The target is a protein tyrosine phosphatase from a bacterium of candidate division Zixibacteria. The site combines a loop near the target's N-terminus, the end of a helix with the loop that follows it, and neighboring strands, offering a mix of charged, polar and hydrophobic side chains. The binder is a 118-residue nanobody. Every structure and outcome here is a prediction, and none rests on a binding measurement.

Target sequence: MAEDQNNLFRVLFVCTGNTCRSPMAHGILRKMAAEEGLDFMDVESAGIGTYNGYPPSGYAVQTALRDDVDISDVHSTQLTPELMKEADIVIAMAKNHYDRMRSLYPENFHKVYMLKAFPDQNGDDSLSVADPIGLDAKFYERTYAEIKWELERIWPDIKKRYQNKLGKQI

Starting nanobody: QVQLVESGGGLVRPGGSLRLSCAASGSIAPFNIMGWYRQAPGKQRELVARISSRLNTQYADSVKGRFTISRDNAKNAVYLQMNSLKPEDTAVYYCNAYTKGGNKPNYWGQGTQVTVSS

Backbone model:
């Protein structure tokens, strides 16, 4: 069965480089899960156009640290068919990531959402998180705040899906 | 070269107790998650209990209230206290562990037999 109880519950964030937006989302959700003792939630992130091993952008690291979120260990990872298959929820940061995954991974697209649309499966570009790369620290701060607000909005639904997959642990 | 070694299995009467132990051989950092799975003859292997390095736990419904999982992070060891044992608990019990970044167990022990019988 694809929902073998041996597996953890995986949330996968996807952007282009996996150095700005998705590492910040990765760190925020990981901290939220840890604070509530949801240690069988596996948070990952990847990029549709990157190489493995790049550190997060300095502004992303700095911005997250102001909120006591450490993303310095989140090195870039190429998106792969295996990551798509193993994820329970895949969250695209913007429309272009959402559309790319629809094209490349149709078998797994049913679990792909834009962050700002979740839990609806909607690809409207007005729901994109803007790319902060190349912009100043203030822009990273606004981007981080937007991501955090959306993650807090969707957190109850994420927890419900976690509970449904892993049983009565919560 | 990590190996997980189980001990503590055996034959016990219904209503009895056993304590399983599992330790990792080799010098390694603590595993993210350690657990116990079991397999009865002709059945699929199933989760019994697992525990994170922060001591948060998950149990199968069939063992809740009867079994308690614990771990010693310094020894990289995991334990399963099994009370009020029933014949349906008869199985080979496997220790396992999850590495960082893995969503499935990466290491498995060879198993220890638990038999609950009059």
């Amino acid at each position: 069965m694809a929902e073998d109880q041996n597996n953890l519950f995986r949330v996968l964030f996807v952007c282009t480089g996996n150095t700005c937006r998705s590492p910040m989302a990765h760190g925020i959700l990981r901290k939220m899960a840890a604070e509530e003792g949801l240690d069988f939630m596996d948070v990952e992130s990847a990029g549709i156009g990157t190489y493995n091993g790049y550190p997060p952008s300095g502004y992303a690291v700095q911005t997250a640290l102001r909120d006591d979120v450490d993303i310095s260990d989140v090195h870039s990872t190429q998106l792969t068919p295996e990551l798509m298959k193993e994820a329970d929820i895949v969250i695209a940061m913007a429309k272009n990531h959402y559309d790319r995954m629809r094209s490349l991974y149709p078998e797994n697209f049913h679990k792909v959402y834009m962050l700002k649309a979740f839990p609806d499966q909607n690809g409207d570009d007005s729901l994109s998180v803007a790319d902060p790369i190349g912009l100043d620290a203030k822009f990273y701060e606004r981007t981080y705040a937007e991501i955090k607000w959306e993650l807090e909005r969707i957190w109850p639904d994420i927890k419900k899906r976690y509970q449904n997959k892993l049983g009565k642990q919560i | 070269q990590v190996q997980l070694v189980e001990s503590g299995g055996g034959l016990v009467r219904p209503g009895g107790s056993l304590r399983l132990s599992c330790a990792a051989s080799g010098s390694i950092a603590p595993f993210n998650i350690m657990g116990w799975y079991r397999q009865a003859p002709g059945k699929q292997r199933e989760l019994v209990a697992r525990i994170s390095s922060r001591l948060n736990t998950q149990y199968a419904d069939s063992v809740k209230g009867r079994f308690t999982i614990s771990r010693d992070n310094a020894k990289n060891a995991v334990y399963l206290q099994m009370n009020s044992l029933k014949p349906e608990d008869t199985a080979v019990y496997y220790c396992n562990a999850y590495t960082k970044g893995g969503n499935k167990p990466n290491y498995w022990g060879q198993g220890t037999q638990v038999t609950v019988s009059s």

Residues are numbered sequentially along each chain, not by an antibody scheme. Each design mutates the template, meaning the best nanobody so far.

Design 1 makes R54T and Q58T in the nanobody's CDR2 loop. R54 forms a salt bridge with target D39 and hydrogen-bonds to the backbone of A34, while Q58 rests on target F40 and bonds to the backbone of L166. The pair is predicted to destabilize the complex severely. No reliable pose emerges, but threonine is probably too short to replace those contacts.

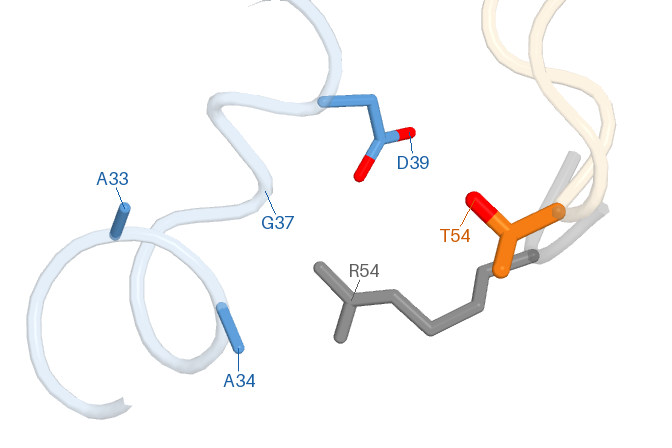
R54T beside target A33, A34, G37 and D39, with the old side chain in gray, the new one in orange and target residues in blue. Dashes in these pictures mark polar contacts in a single prediction; the text follows the consensus of the predictions, so the two can differ.

Design 2 combines I33M in CDR1 with G102T in CDR3. I33 sits against target L8 and F40, and G102 only grazes target L8, R10 and D42. Strong destabilization is predicted. The nanobody cannot be placed with confidence, so crowding by either new side chain is only a guess.

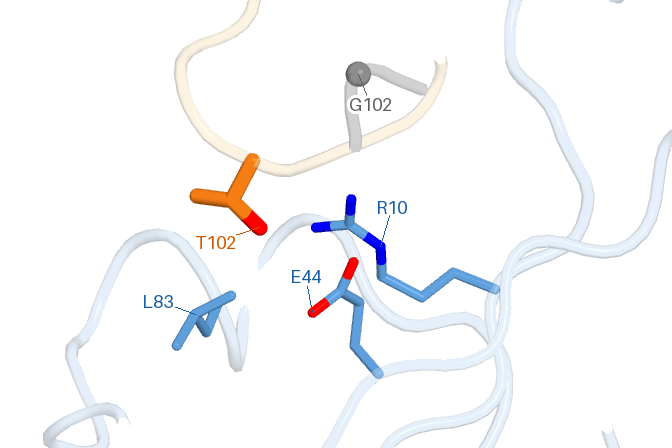
G102T, laid onto the earlier design's pose, near target R10, E44 and L83.

Design 3 pairs N56I in CDR2 with P105G in CDR3. N56 touches target G37 and hydrogen-bonds to D39, while P105 brushes target N6. These mutations are predicted to stabilize the complex, and both enter the template. I56 leans on D39 and the pose shifts. CDR3 gives up hydrogen bonds to target N6, L8 and R10, but its Y98 now bonds to target D42 and its K100 to the backbone of target D39 and M41. Removing a rigid proline may let the loop resettle, though this design cannot separate the mutations.

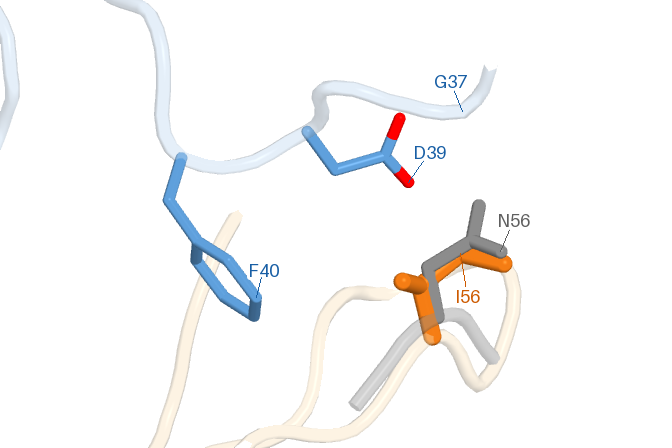
N56I beside target G37, D39 and F40.

Design 4 tries I33T and Y59P. I33 still covers target L8 and F40, whereas Y59 in CDR2 hardly reaches target I170. The modelled complex is greatly destabilized. T33 keeps only F40, and binder K100 loses its backbone bonds. A smaller, polar residue may cover the hydrophobic patch poorly, and proline may distort the end of CDR2.

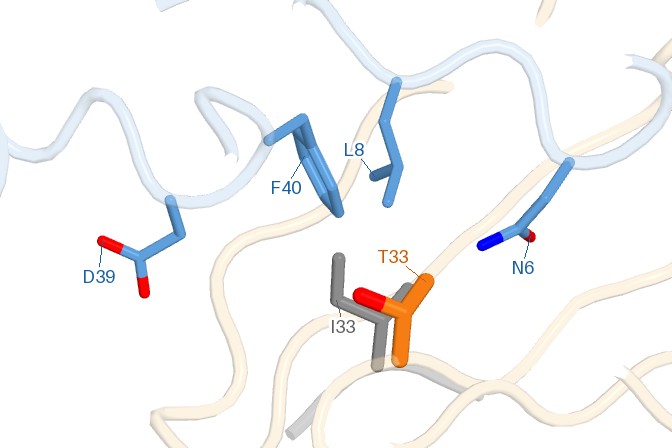
I33T with target N6, L8, D39 and F40.

In design 5, S52D and I56L change CDR2 residues that lie against target D39, with S52 also hydrogen-bonding to it. Together they are predicted to destabilize the complex sharply. There is no trustworthy pose to inspect, but repulsion between the new aspartate and D39 is plausible.

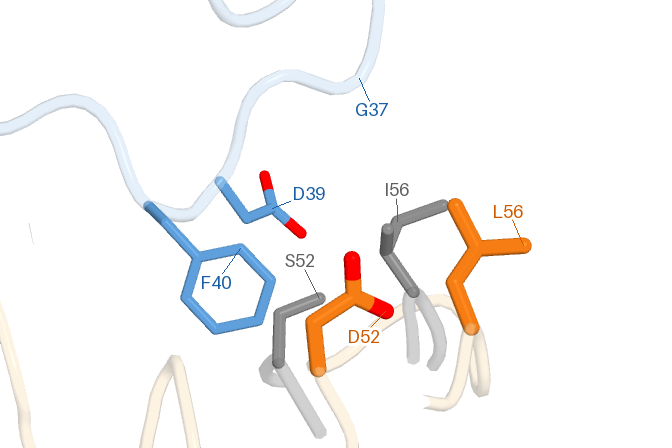
S52D and I56L near target G37, D39 and F40.

Design 6 makes S52H and R54S, at the positions supplying a hydrogen bond and a salt bridge to target D39. The prediction is a large destabilization, with no dependable pose. Histidine may be too bulky for position 52, and serine lacks arginine's reach and charge.

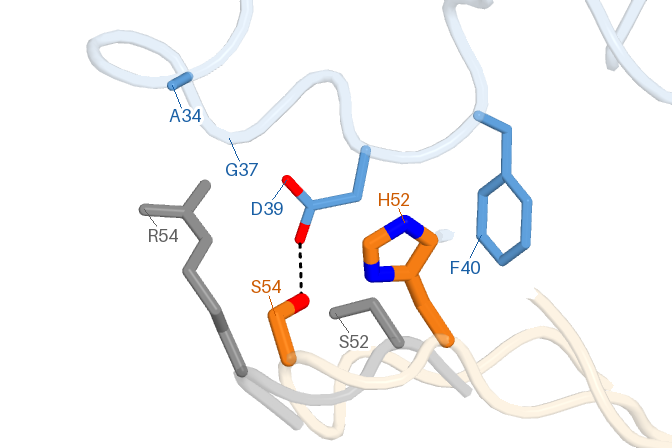
R54S and S52H with target A34, G37, D39 and F40.

Design 7 introduces Q58L and K100H. Q58 now contacts target F40 and I170, while K100 lies against target D42 and bonds to the backbone of D39 and M41. This combination is predicted to destabilize the complex heavily. The pose is uncertain, but a shorter, mostly neutral histidine would probably struggle to reach the carbonyls that lysine engages.

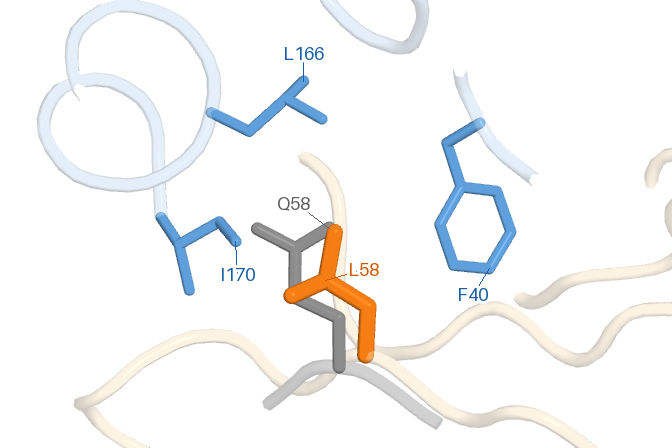
Q58L near target F40, L166 and I170.

Design 8 carries only Y59R, at a residue in glancing contact with target I170. Predicted stability is essentially unchanged, and the template keeps tyrosine. The arginine finds no lasting partner, suggesting that this side chain contributes little to the interface.

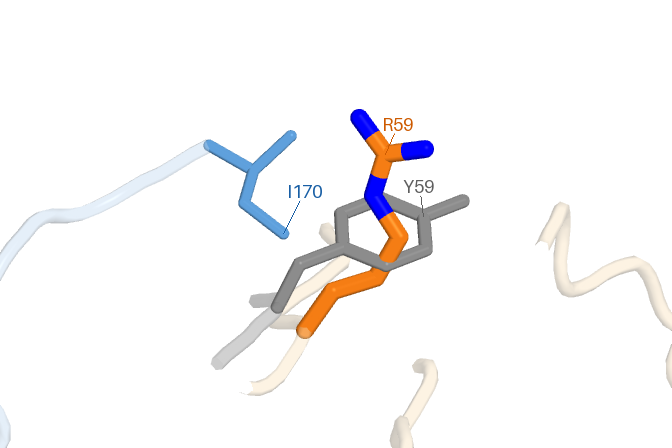
Y59R beside target I170.

Design 9 makes Y98R in CDR3, where tyrosine rests on target L8 and hydrogen-bonds to D42. On its own, this mutation is predicted to destabilize the complex greatly. Arginine still touches L8 but brings its positive charge near target R10, and binder K100 loses its backbone bonds. Repulsion probably unsettles the loop, outweighing new bonds elsewhere to target E3 and N7.

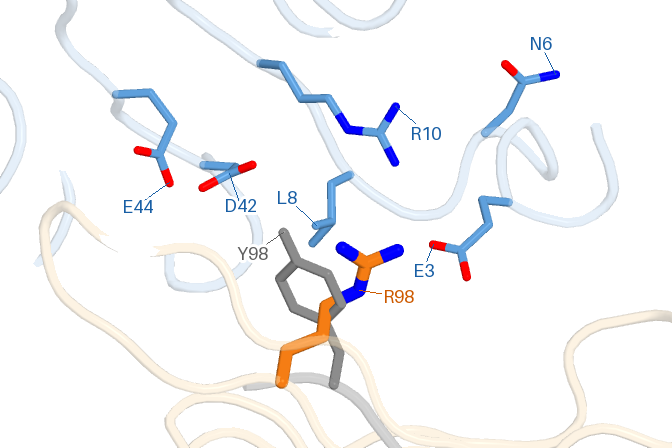
Y98R among target E3, N6, L8, R10, D42 and E44.

Design 10 combines I56V with K104G. I56 contacts target D39, and K104 in CDR3 forms salt bridges with target E44 and E86 despite lying near R10. The changes are predicted to destabilize the complex. Valine keeps the D39 contact, but the K104 bridges vanish, and binder K100 leaves its usual backbone partners for target D42, V43 and E44. Losing the lysine is the likelier cause, although it is not tested alone.

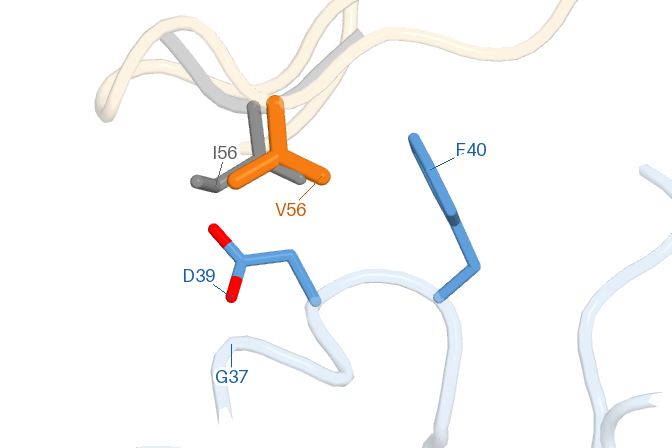
I56V beside target G37, D39 and F40.

Design 11 makes T99K and G102N, at CDR3 positions with no persistent target contact in the template. The pair is predicted to stabilize the complex substantially, and both mutations are carried forward. K99 remains unengaged, while N102 hydrogen-bonds to target T77 and the backbone of H75. An amide can both donate and accept hydrogen bonds, which probably suits this polar loop, though an indirect contribution from K99 remains possible.

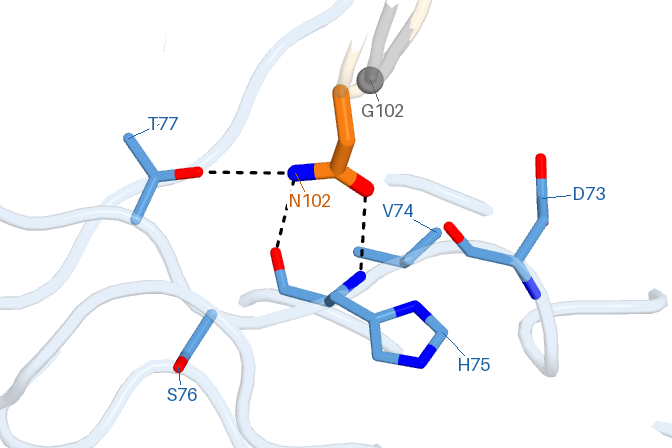
G102N with target D73, V74, H75, S76 and T77.

Design 12 adds a methyl group through G105A, at a glycine with no regular target partner. Stabilization is predicted, making this the new template. Alanine has no steady contact either, but binder Y37 and N96 gain hydrogen bonds to target N6, and the backbone of binder G101 bonds to target D42. Some contacts lapse, including the bond from binder Q58 to target L166. Alanine may steady the loop without imposing proline's particular geometry.

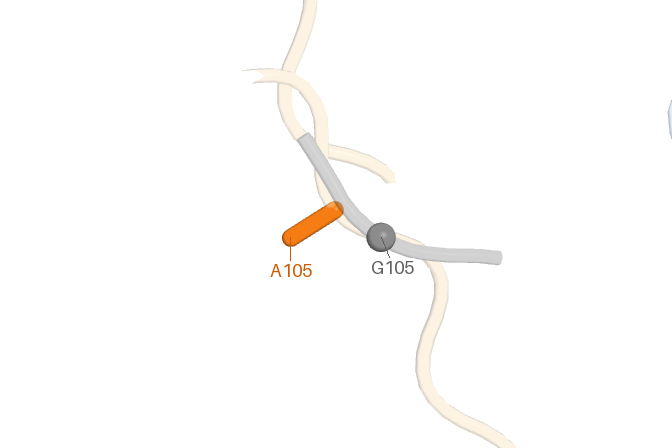
G105A, with no target residue close enough to be drawn.

Design 13 restores the starting residue with I56N, where isoleucine lies against target D39. The computed complex is about as stable as before, so I56 stays. Asparagine regains its hydrogen bond to D39 without clear benefit. This hints that P105G drove the gain in design 3, although the template has since changed.

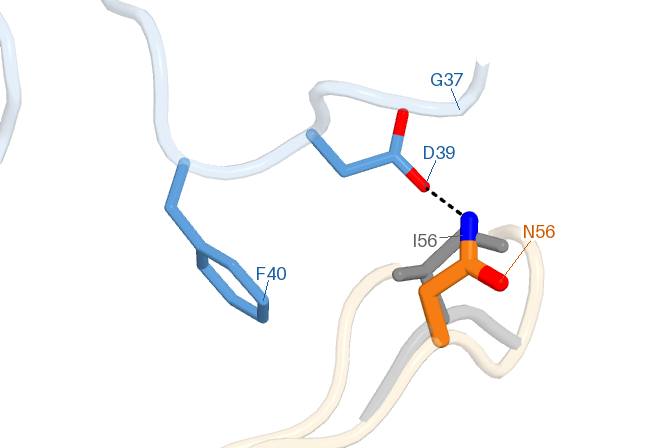
I56N beside target G37, D39 and F40.

Design 14 makes R54K and Y98F. R54 engages target A34 and D39, while Y98 now touches target N6 and L8 and hydrogen-bonds to R10 and D42. Conservative as they look, the mutations are predicted to destabilize the complex severely. Lysine keeps the D39 salt bridge but loses A34, and phenylalanine keeps L8 but cannot make tyrosine's hydrogen bonds. Either loss could matter.

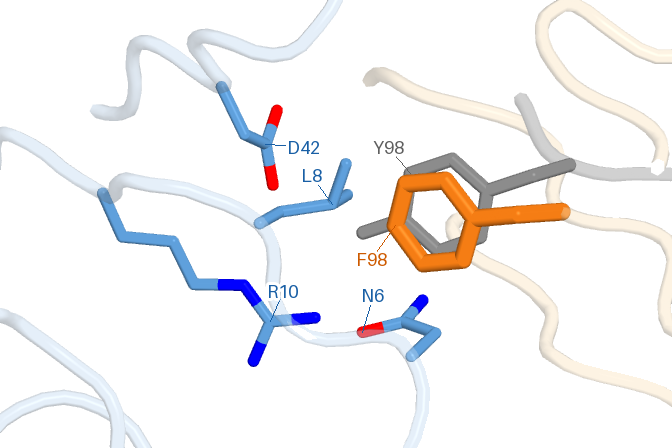
Y98F with target N6, L8, R10 and D42.

Design 15 couples the same Y98F with R50K in CDR2, where arginine lies on target F40 and bonds to the backbone of N6 and N7. A large destabilization is again predicted. Lysine retains N7 and F40 but drops the N6 bond, and F98 again lacks the bonds to target R10 and D42. The missing hydroxyl is the shared suspect, though neither design isolates it.

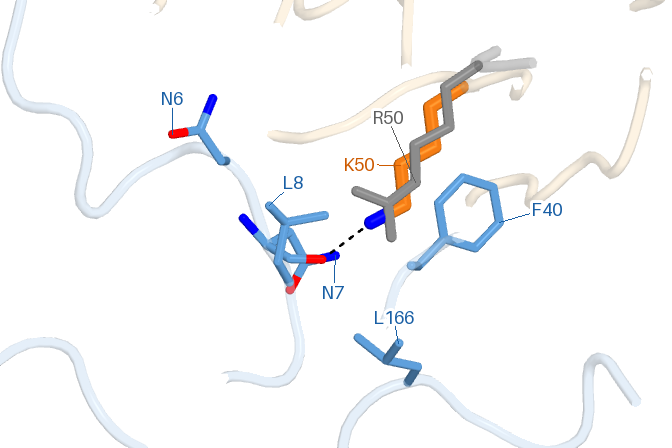
R50K near target N6, N7, L8, F40 and L166.

Design 16 tests I33L, at the residue covering target L8 and F40. It leaves predicted stability about level, and the template retains isoleucine. Leucine touches the same residues, suggesting that a similarly sized hydrophobic side chain serves equally well.

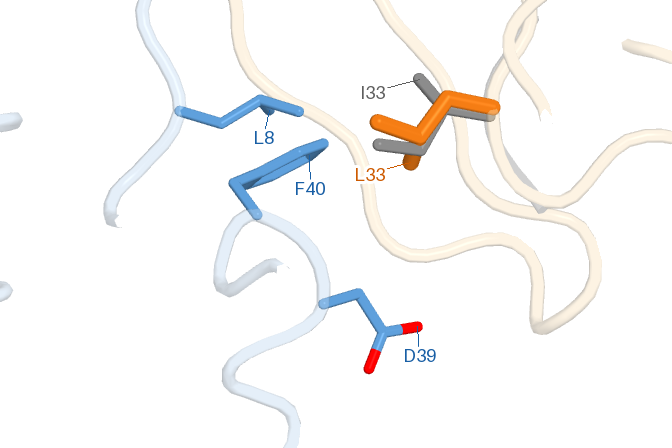
I33L with target L8, D39 and F40.

Design 17 combines R50S and Y98R. R50 contacts target N6, N7 and F40, and Y98 spans target N6, L8, R10 and D42. The complex is predicted to be strongly destabilized. Serine reaches N7 and F40 but not N6, and binder Y37 and N96 also lose their N6 bonds. R98 again sits near target R10, consistent with the repulsion inferred in design 9.

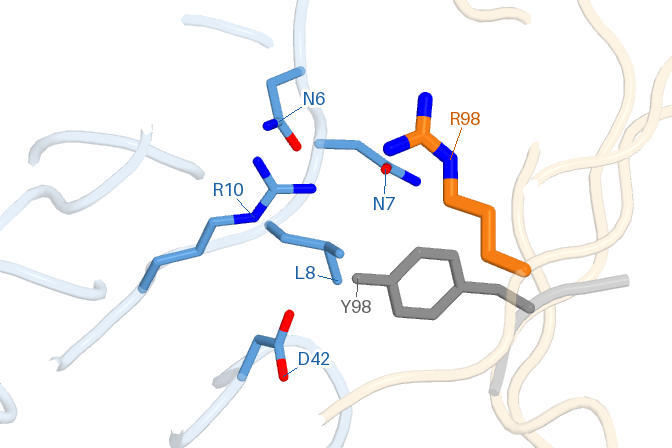
Y98R among target N6, N7, L8, R10 and D42.

Design 18 makes I56M and G101F. I56 touches target D39, and G101 in CDR3 bonds through its backbone to target D42. These mutations are predicted to destabilize the complex greatly. Methionine adds contact with target G37, while phenylalanine keeps the D42 bond and nestles among target R10, L12, E44, L83, E86 and A87. However, binder K100 loses its backbone bonds and Y37 its bond to target N6. Fitting the ring may displace CDR3 at a cost that the extra packing cannot repay.

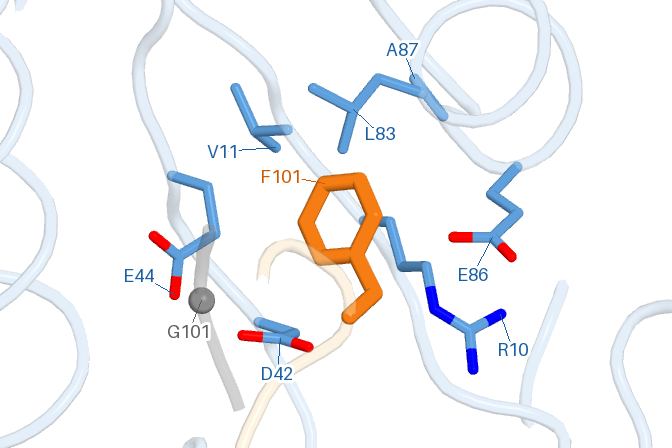
G101F, with the old binder laid onto the new pose, near target R10, V11, D42, E44, L83, E86 and A87.

The best overall is design 12, which differs from the start by N56I, T99K, G102N and P105A. Its interface is modelled with confidence, and its complex is predicted to be far more stable than the starting one.

Final nanobody: QVQLVESGGGLVRPGGSLRLSCAASGSIAPFNIMGWYRQAPGKQRELVARISSRLITQYADSVKGRFTISRDNAKNAVYLQMNSLKPEDTAVYYCNAYKKGNNKANYWGQGTQVTVSS

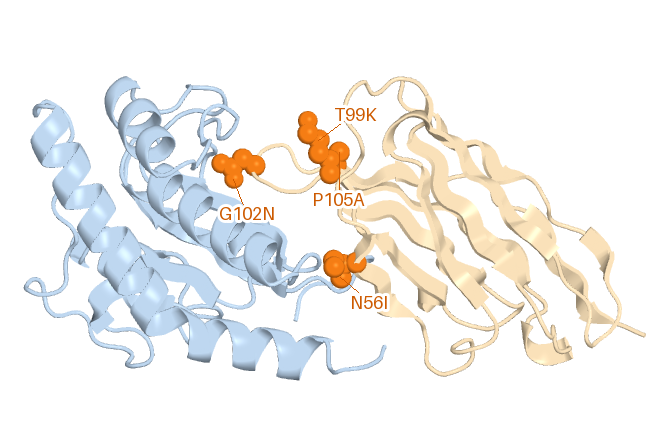
The whole final complex, with the target in pale blue, the binder in pale orange and side chains that differ from the start as orange spheres.

For this target, the predictions favor a small hydrophobic contact surrounded by well-placed polar groups. Binder position 33 suits isoleucine or leucine over target L8 and F40. In CDR2, they favor keeping R50 against the backbone of target N6 and N7, a small S52 and a long, positive R54 at target D39, and Q58 on target F40. Position 56 accepts isoleucine or asparagine, and position 59 tyrosine or arginine.

In CDR3, the favored arrangement has Y98 linking target R10 and D42, K100 reaching the backbone of target D39 and M41, and K104 pairing with target E44 and E86. Glycine at 101 and alanine at 105 appear to support the loop's shape, while N102 bonds to target N18, S45 and H75 in the final model. The clearest thing to avoid is arginine at 98, beside target R10. With less certainty, because the mutations come in pairs, the predictions also disfavor an acid next to target D39, removing the Y98 hydroxyl, shortening the contacting arginines and lysines, and adding bulk at 101.